Student: The target is a DUF3013 domain-containing protein from Ligilactobacillus. Its site combines exposed strands, hydrophobic patches and acidic loops, and the starting design is a 64-residue minibinder.

Target: MKKQSLIDYLDDGVQNLDFDGTLAWNWLKHERAFELEMEFYVENQNGHKIIDLDDTESVEPIITFDDAILLYDQTKPFDFDQEDYLVTLGFNGKKGWTKGKTDAFLDVLQDTLDNGESDLLDFVSDDSIQTFNLKWDEVEFQKQLEARKDETQQLNYPKF

Starting binder: DVLMSAASANGIRVRLYEEGDERFVRLEDADGDVEEVSFPARDRRRVLAQQNFDDVRYIVRVRR

Predicted complex (target, then binder):
């Protein structure tokens, strides 16, 4: 029986999530990392002007919000800024993750996406809500890790 | 401390700055009128902030 790779399991898992936006993996082979790009869309109902801090002012019919998650080889970490990511999670070189950890990640990710879509809609619909951002529930992630500790099948990182 | 600064095409200056455990998105026009919104510093730089300024509703998209 062939072992399923971590990236194959993650790619399948992400494709099965319930999300109206865009999810994409970027495989950083030299860094031994996977980067999940998440892009949310919401209608610009009130014609707000959009300012990017490193860009120009615009009016967009669809407001986009993006964020990212990094999975990295903790035995050979590369230099990355944690503020670029919603969460950064390590794997132990070629061992990758257990099925339990990977399923826990996907479960918390689904909740993150659900809450994000709901909160973004609330933000654009209610002027009294001043800010929006995604939130990763680390407490729930640890709870799910413990609940799945008996799911020990290894999902390996591909050879490097 | 000012973390990021940008100027808009309409002479509005936008700044992201941090004071204590809060971060602020501040809009300032050429006349010195100011509006700002705060959020916890732990929310990082991936945030949308909205505010009225000069009868226009703005969404500032804080990005890397």
């Amino acid at each position: 029986m062939k072992k399923q790779s971590l990236i194959d399991y993650l790619d399948d898992g992400v494709q099965n999530l319930d999300f109206d936006g865009t999810l994409a993996w970027n495989w950083l082979k030299h860094e031994r990392a996977f980067e999940l790009e998440m892009e949310f869309y919401v209608e610009n109902q009130n014609g707000h002007k959009i300012i990017d801090l490193d860009d120009t002012e615009s009016v967009e019919p669809i407001i986009t919000f993006d964020d990212a998650i990094l999975l990295y080889d903790q035995t050979k970490p590369f230099d990355f800024d944690q503020e670029d990511y919603l969460v950064t999670l390590g794997f132990n070189g070629k061992k990758g993750w257990t099925k339990g950890k990977t399923d826990a990640f996907l479960d918390v990710l689904q909740d993150t996406l659900d809450n994000g879509e709901s909160d973004l809609l609330d933000f654009v619909s209610d002027d009294s809500i001043q800010t929006f951002n995604l939130k990763w529930d680390e407490v729930e992630f640890q709870k799910q890790l413990e609940a799945r500790k008996d799911e020990t099948q290894q999902l390996n990182y591909p050879k490097f | 401390d000012v973390l990021m600064s940008a100027a808009s095409a309409n002479g509005i200056r936008v700044r992201l700055y941090e004071e204590g455990d809060e971060r602020f998105v501040r809009l300032e026009d050429a006349d010195g009128d100011v509006e700002e919104v705060s959020f916890p510093a732990r929310d990082r730089r991936r945030v949308l902030a909205q505010q009225n300024f000069d009868d226009v509703r703005y969404i500032v998209r804080v990005r890397r």

How do they fit together?

Tutor: Every structure and outcome here is computed, not measured. Binder strand 6 pairs with the target's backbone at Lys49 and Ile51, while strand 5 pairs at Gln130 and Phe132.

Student: If we swap in L48I, does the binder hold on any differently?

Tutor: Not really; the predicted hold is about the same. On strand 5, either side chain rests against target Phe65, Phe123 and Phe132, and the backbone bond to Phe132 survives. This aromatic patch seems to accept both hydrophobic shapes. The binder keeps Leu48.

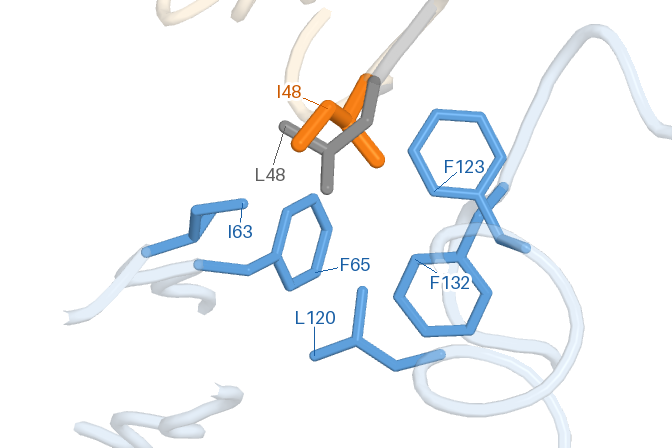
L48I, with the old side chain gray, the new one orange, and target residues including Phe65, Phe123 and Phe132 blue. Each close-up shows one of several predicted models, with close polar atoms joined by dashes; a bond that most other predictions lack is treated as absent in the text.

Student: Does A49Q bind more tightly than the best design so far?

Tutor: No, about as tightly in the prediction. Binder Ala49, on strand 5, only grazes target Phe123, Gln130 and Thr131. Glutamine reaches far enough to lie against Thr131, with no evident benefit, so alanine stays.

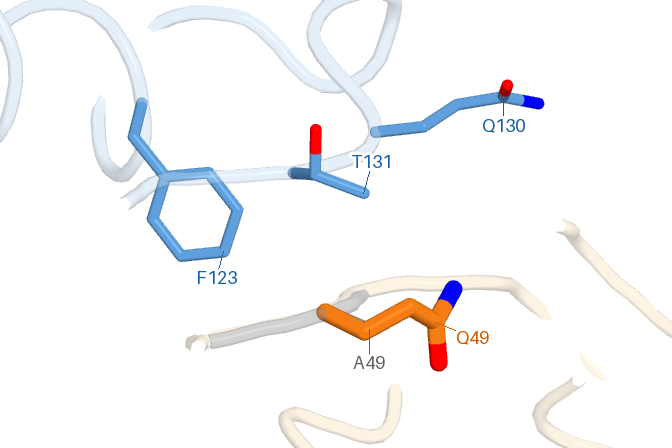
A49Q beside target Phe123, Gln130 and Thr131.

Student: After Q50L, does the binder attach better?

Tutor: No, it is predicted to attach less well. Binder Gln50, on strand 5, hydrogen-bonds to target His48 and the backbone of Phe123, Asp126 and Ile129. Leucine preserves packing and the main-chain pairing with target Gln130, but its side chain cannot make those bonds, a likely reason for the loss. The edit is dropped.

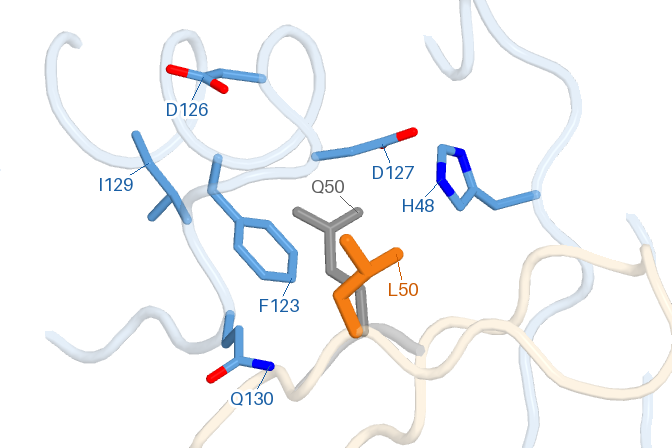
Q50L among target His48, Phe123, Asp126 and Ile129.

Student: Does swapping in A49V change the hold?

Tutor: Yes, the modelled binder holds on better, and this becomes the best design so far. Like alanine, valine hardly meets the target, so its own contacts don't explain the gain. Its branched shape may steady strand 5. Elsewhere, binder Gln51 gains a hydrogen bond to target Gln130, while binder Phe39 and Val47 leave target Thr131.

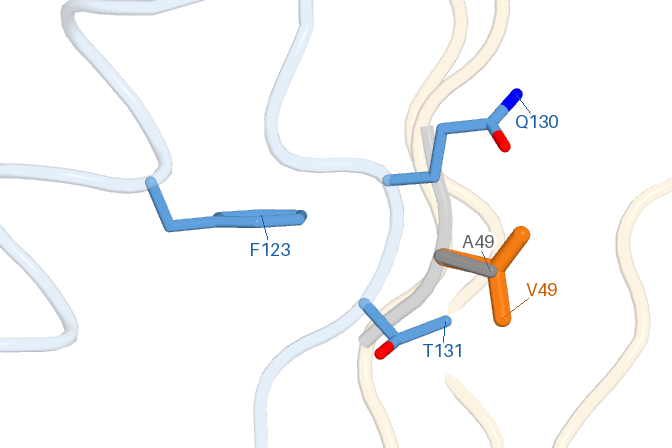
A49V near target Phe123, Gln130 and Thr131.

Student: With that valine in place, does R46Q bind more tightly?

Tutor: No, predicted binding is much the same. In its loop, binder Arg46 forms salt bridges with target Asp66 and Asp67 and hydrogen bonds to the backbone of Asp66 and Asp84. Glutamine retains only the packing against target Phe65. Binder Arg45 settles against target Asp67 and Asp84, which may compensate. The arginine stays.

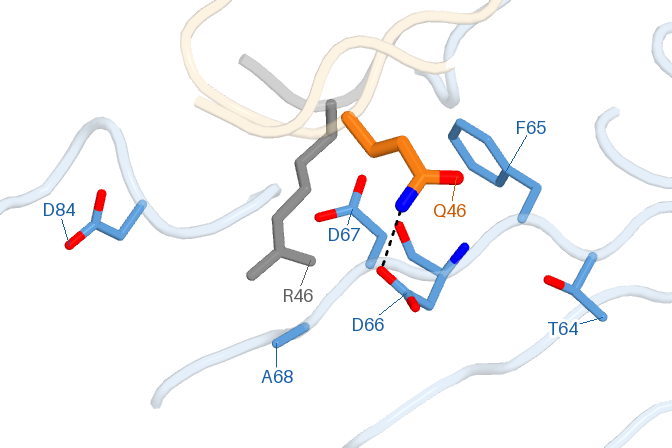
R46Q with target Phe65, Asp66, Asp67 and Asp84.

Student: Can you say whether Y58H attaches better?

Tutor: It attaches less well in the prediction, so the binder keeps Tyr58. Both rings lie against target Lys49 and Ile51 from strand 6, but the smaller, more polar histidine may cover that surface poorly. Bonds elsewhere also disappear, including binder Arg46's salt bridge to target Asp66.

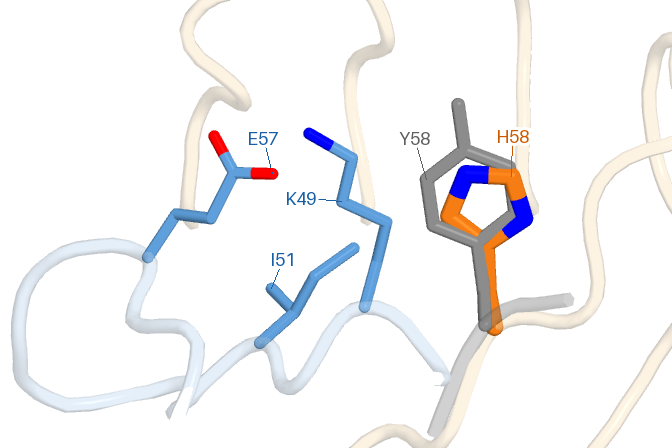
Y58H beside target Lys49, Ile51 and Glu57.

Student: If we use Y58M, is the hold any different?

Tutor: Not really, as computed. Methionine gives up tyrosine's contact with target Lys49 but remains on Ile51. Together with the histidine step, this suggests that hydrophobic character matters more here than having a ring. Tyrosine is retained.

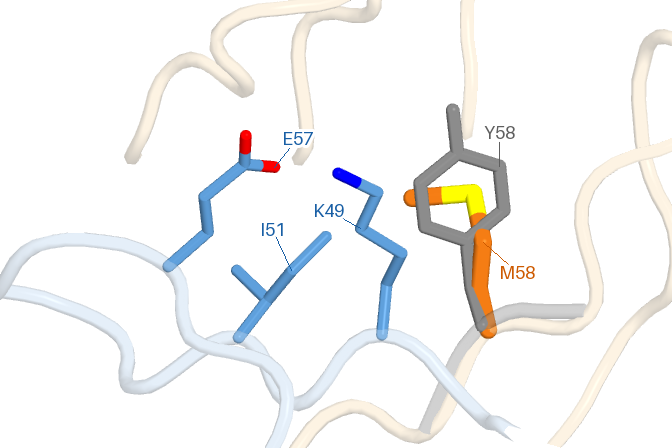
Y58M beside target Lys49, Ile51 and Glu57.

Student: Does A6R bind more tightly than the best design so far?

Tutor: No, it is expected to bind about as tightly. Binder Ala6, on strand 1, touches target Leu53. Arginine adds packing with target Ile51 and Thr56 and hydrogen bonds to the backbone of Asp52 and Asp55. The cost of immobilizing a long side chain may cancel those gains, and alanine stays.

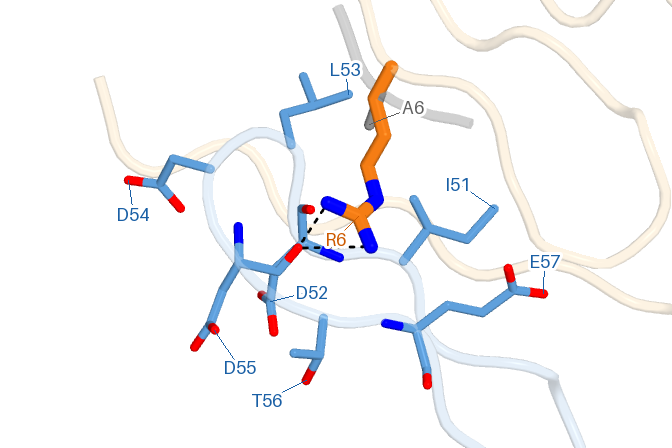
A6R with target Ile51, Asp52, Leu53, Asp55 and Thr56.

Student: After I59Y, is attachment better?

Tutor: No, predicted attachment is about as before. Binder Ile59, on strand 6, sits against target His48, Ile50 and Phe123. Tyrosine preserves these contacts and the strand pairing, and also reaches target Ile63. There appears to be room for a ring but no reward, so the edit is set aside.

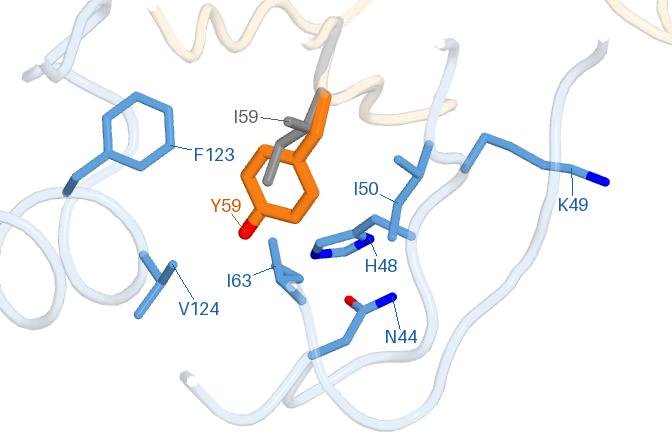
I59Y among target His48, Ile50, Ile63 and Phe123.

Student: With R61L, does the binder hold on differently?

Tutor: Not really; the computed hold is similar. Binder Arg61, on strand 6, makes salt bridges to target Asp52 and Glu60 and hydrogen bonds to Thr64. Leucine loses these, but backbone pairing with target Ile51 now extends to Leu53, perhaps making up the difference. Arginine remains.

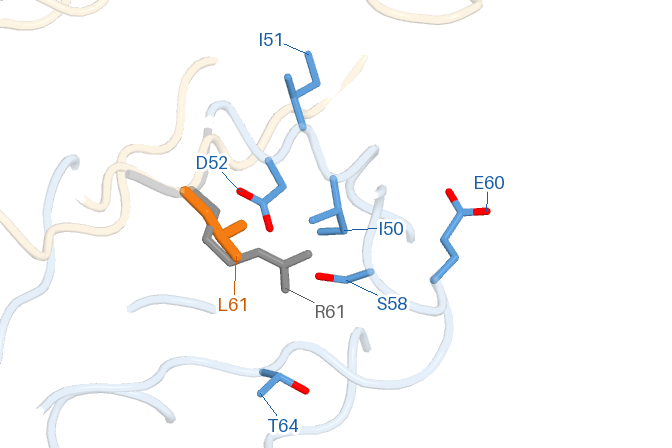
R61L near target Ile51, Asp52, Glu60 and Thr64.

Student: Does the S5R variant bind more tightly?

Tutor: No, about as tightly, by prediction. Binder Ser5, on strand 1, scarcely reaches the target, whereas arginine leans on target Leu53. Binder Ala7 also gains contact with that leucine as binder Met4 and Ala6 lose it, so the packing seems merely redistributed. Serine stays.

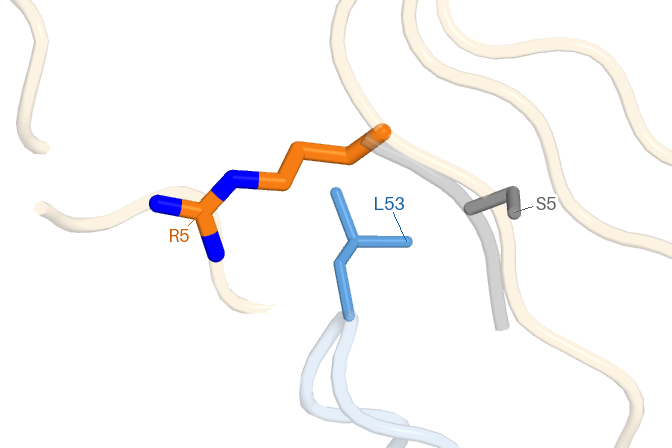
S5R next to target Leu53.

Student: Does the binder attach better after Q50I?

Tutor: No, modelled attachment is weaker, and glutamine stays. Isoleucine touches target His48 and Phe123 and still pairs with Gln130, but glutamine's side-chain hydrogen bonds are gone. As with leucine, hydrophobic contact seems a poor substitute among these polar groups.

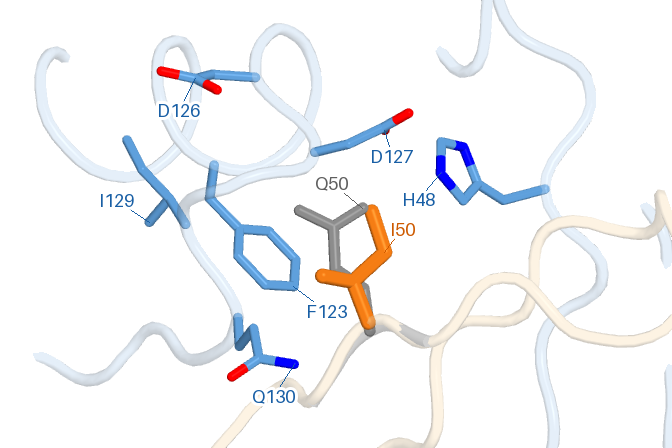
Q50I among target His48, Phe123, Asp126 and Gln130.

Student: If we swap in R61V, does the hold change?

Tutor: Not appreciably, in the prediction. Like leucine, valine loses arginine's salt bridges, stays against target Asp52, and pairs through its backbone with target Ile51 and Leu53. The charge looks dispensable, though without an improvement the binder keeps Arg61.

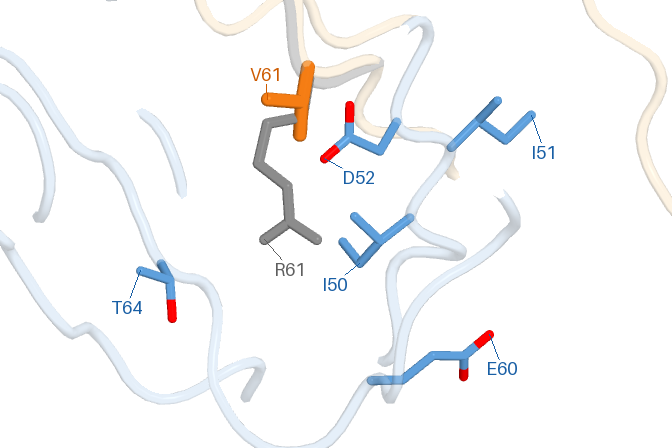
R61V near target Ile51, Asp52, Glu60 and Thr64.

Student: Does D43N bind more tightly than the best design so far?

Tutor: Yes, it is predicted to bind more tightly, and it is carried forward with A49V. Binder Asp43, in the loop before strand 5, only brushes target Asn133, while asparagine settles against it. Binder Arg45 gains a salt bridge to target Asp81, though binder Arg61 loses its bridge to target Glu60. Removing a negative charge plausibly eases repulsion from this acidic target.

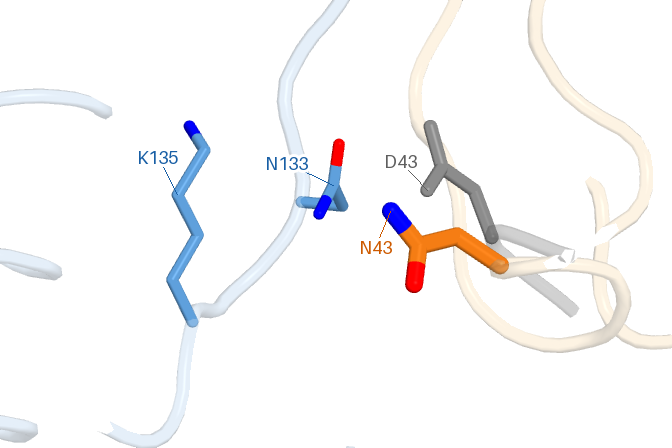
D43N beside target Asn133 and Lys135.

Student: Can you say whether Q50K improves attachment?

Tutor: It attaches less well, as computed, and is dropped. Lysine preserves the hydrogen bonds to the backbone of target Phe123, Asp126 and Ile129, but touches His48 without bonding to it. That bond also vanishes with L48I and I59Y at no clear cost, so it cannot be the whole explanation. Glutamine's neutral amide, which both donates and accepts hydrogen bonds, may fit better overall.

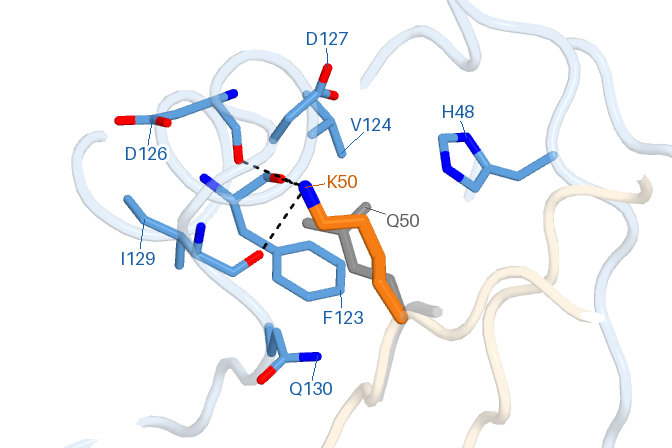
Q50K among target His48, Phe123, Asp126 and Ile129.

Student: With R44G swapped in, is the hold any different?

Tutor: Yes, the predicted hold is better, making this the best design so far. Going into this step, binder Arg44 rests against target Glu83, whereas glycine has no lasting target contact. The contacts therefore don't explain the gain. Glycine may let the loop adopt a more comfortable turn.

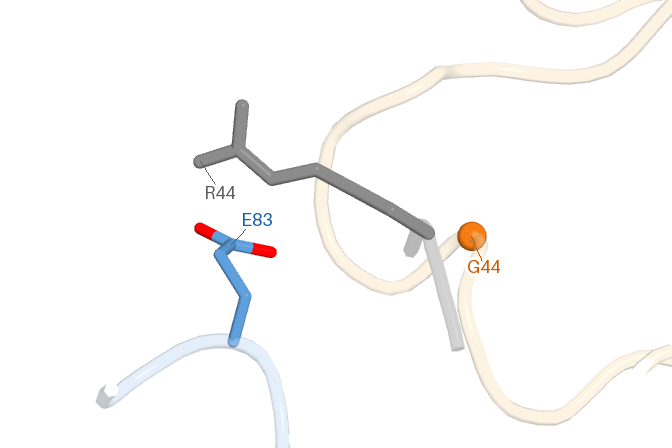
R44G next to target Glu83.

Student: Does V49Y bind more tightly than that design?

Tutor: No, far less tightly in the prediction, so valine stays. Valine only skims the target, while tyrosine presses against target Thr131. Contacts shift elsewhere: binder Val37 leaves target Gln130, and binder Ala7 and Gln50 lose hydrogen bonds to target Asp55 and His48, respectively. Glutamine reaches the same threonine harmlessly in A49Q, so the bulky, rigid ring may be what disturbs the fit.

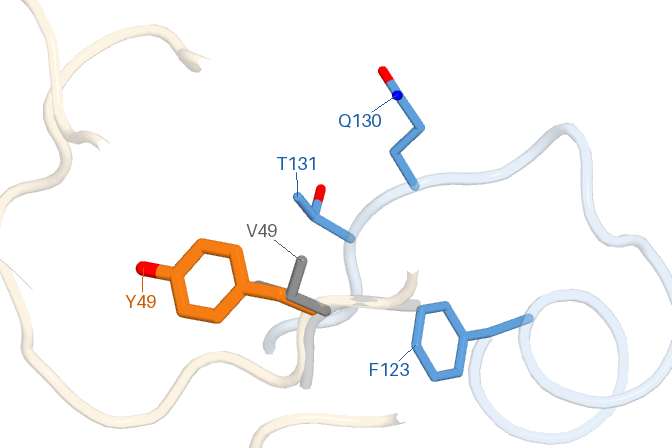
V49Y near target Phe123, Gln130 and Thr131.

Student: Which design comes out best overall?

Tutor: The one carrying D43N/R44G/A49V. Its predicted binding is far better than the starting design's, and its interface is modelled with confidence.

Final binder: DVLMSAASANGIRVRLYEEGDERFVRLEDADGDVEEVSFPARNGRRVLVQQNFDDVRYIVRVRR

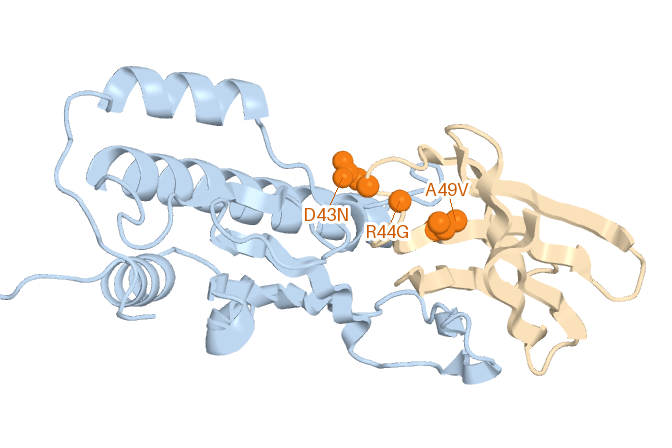
The whole final complex, with the target pale blue, the binder pale orange and the side chains changed by D43N/R44G/A49V as orange spheres.

Student: What does this target want from a binder?

Tutor: The predictions favor an interface built on backbone pairing by binder strands 5 and 6, supported by hydrophobic side chains. Binder Leu48 meets target Phe65, Phe123 and Phe132, with isoleucine also tolerated. Binder Ile59 meets target Ile50 and Phe123, with room for tyrosine. Binder position 58 suits tyrosine or methionine over target Ile51, and binder Met4, Val14, Leu16 and Val60 cover target Leu53, although no step tests them.

The clearest polar preference is binder Gln50, which bonds to target His48 and the backbone around Asp126. Binder Arg46 and Arg61 complement acidic patches, but either can be replaced with little predicted effect.

The gains come from positions with little direct contact: a compact valine at binder position 49, a neutral asparagine at 43 and glycine at 44. The predictions argue against tyrosine at 49, histidine at 58, and leucine, isoleucine or lysine at 50. They also give no reason to enlarge a side chain just to add contacts.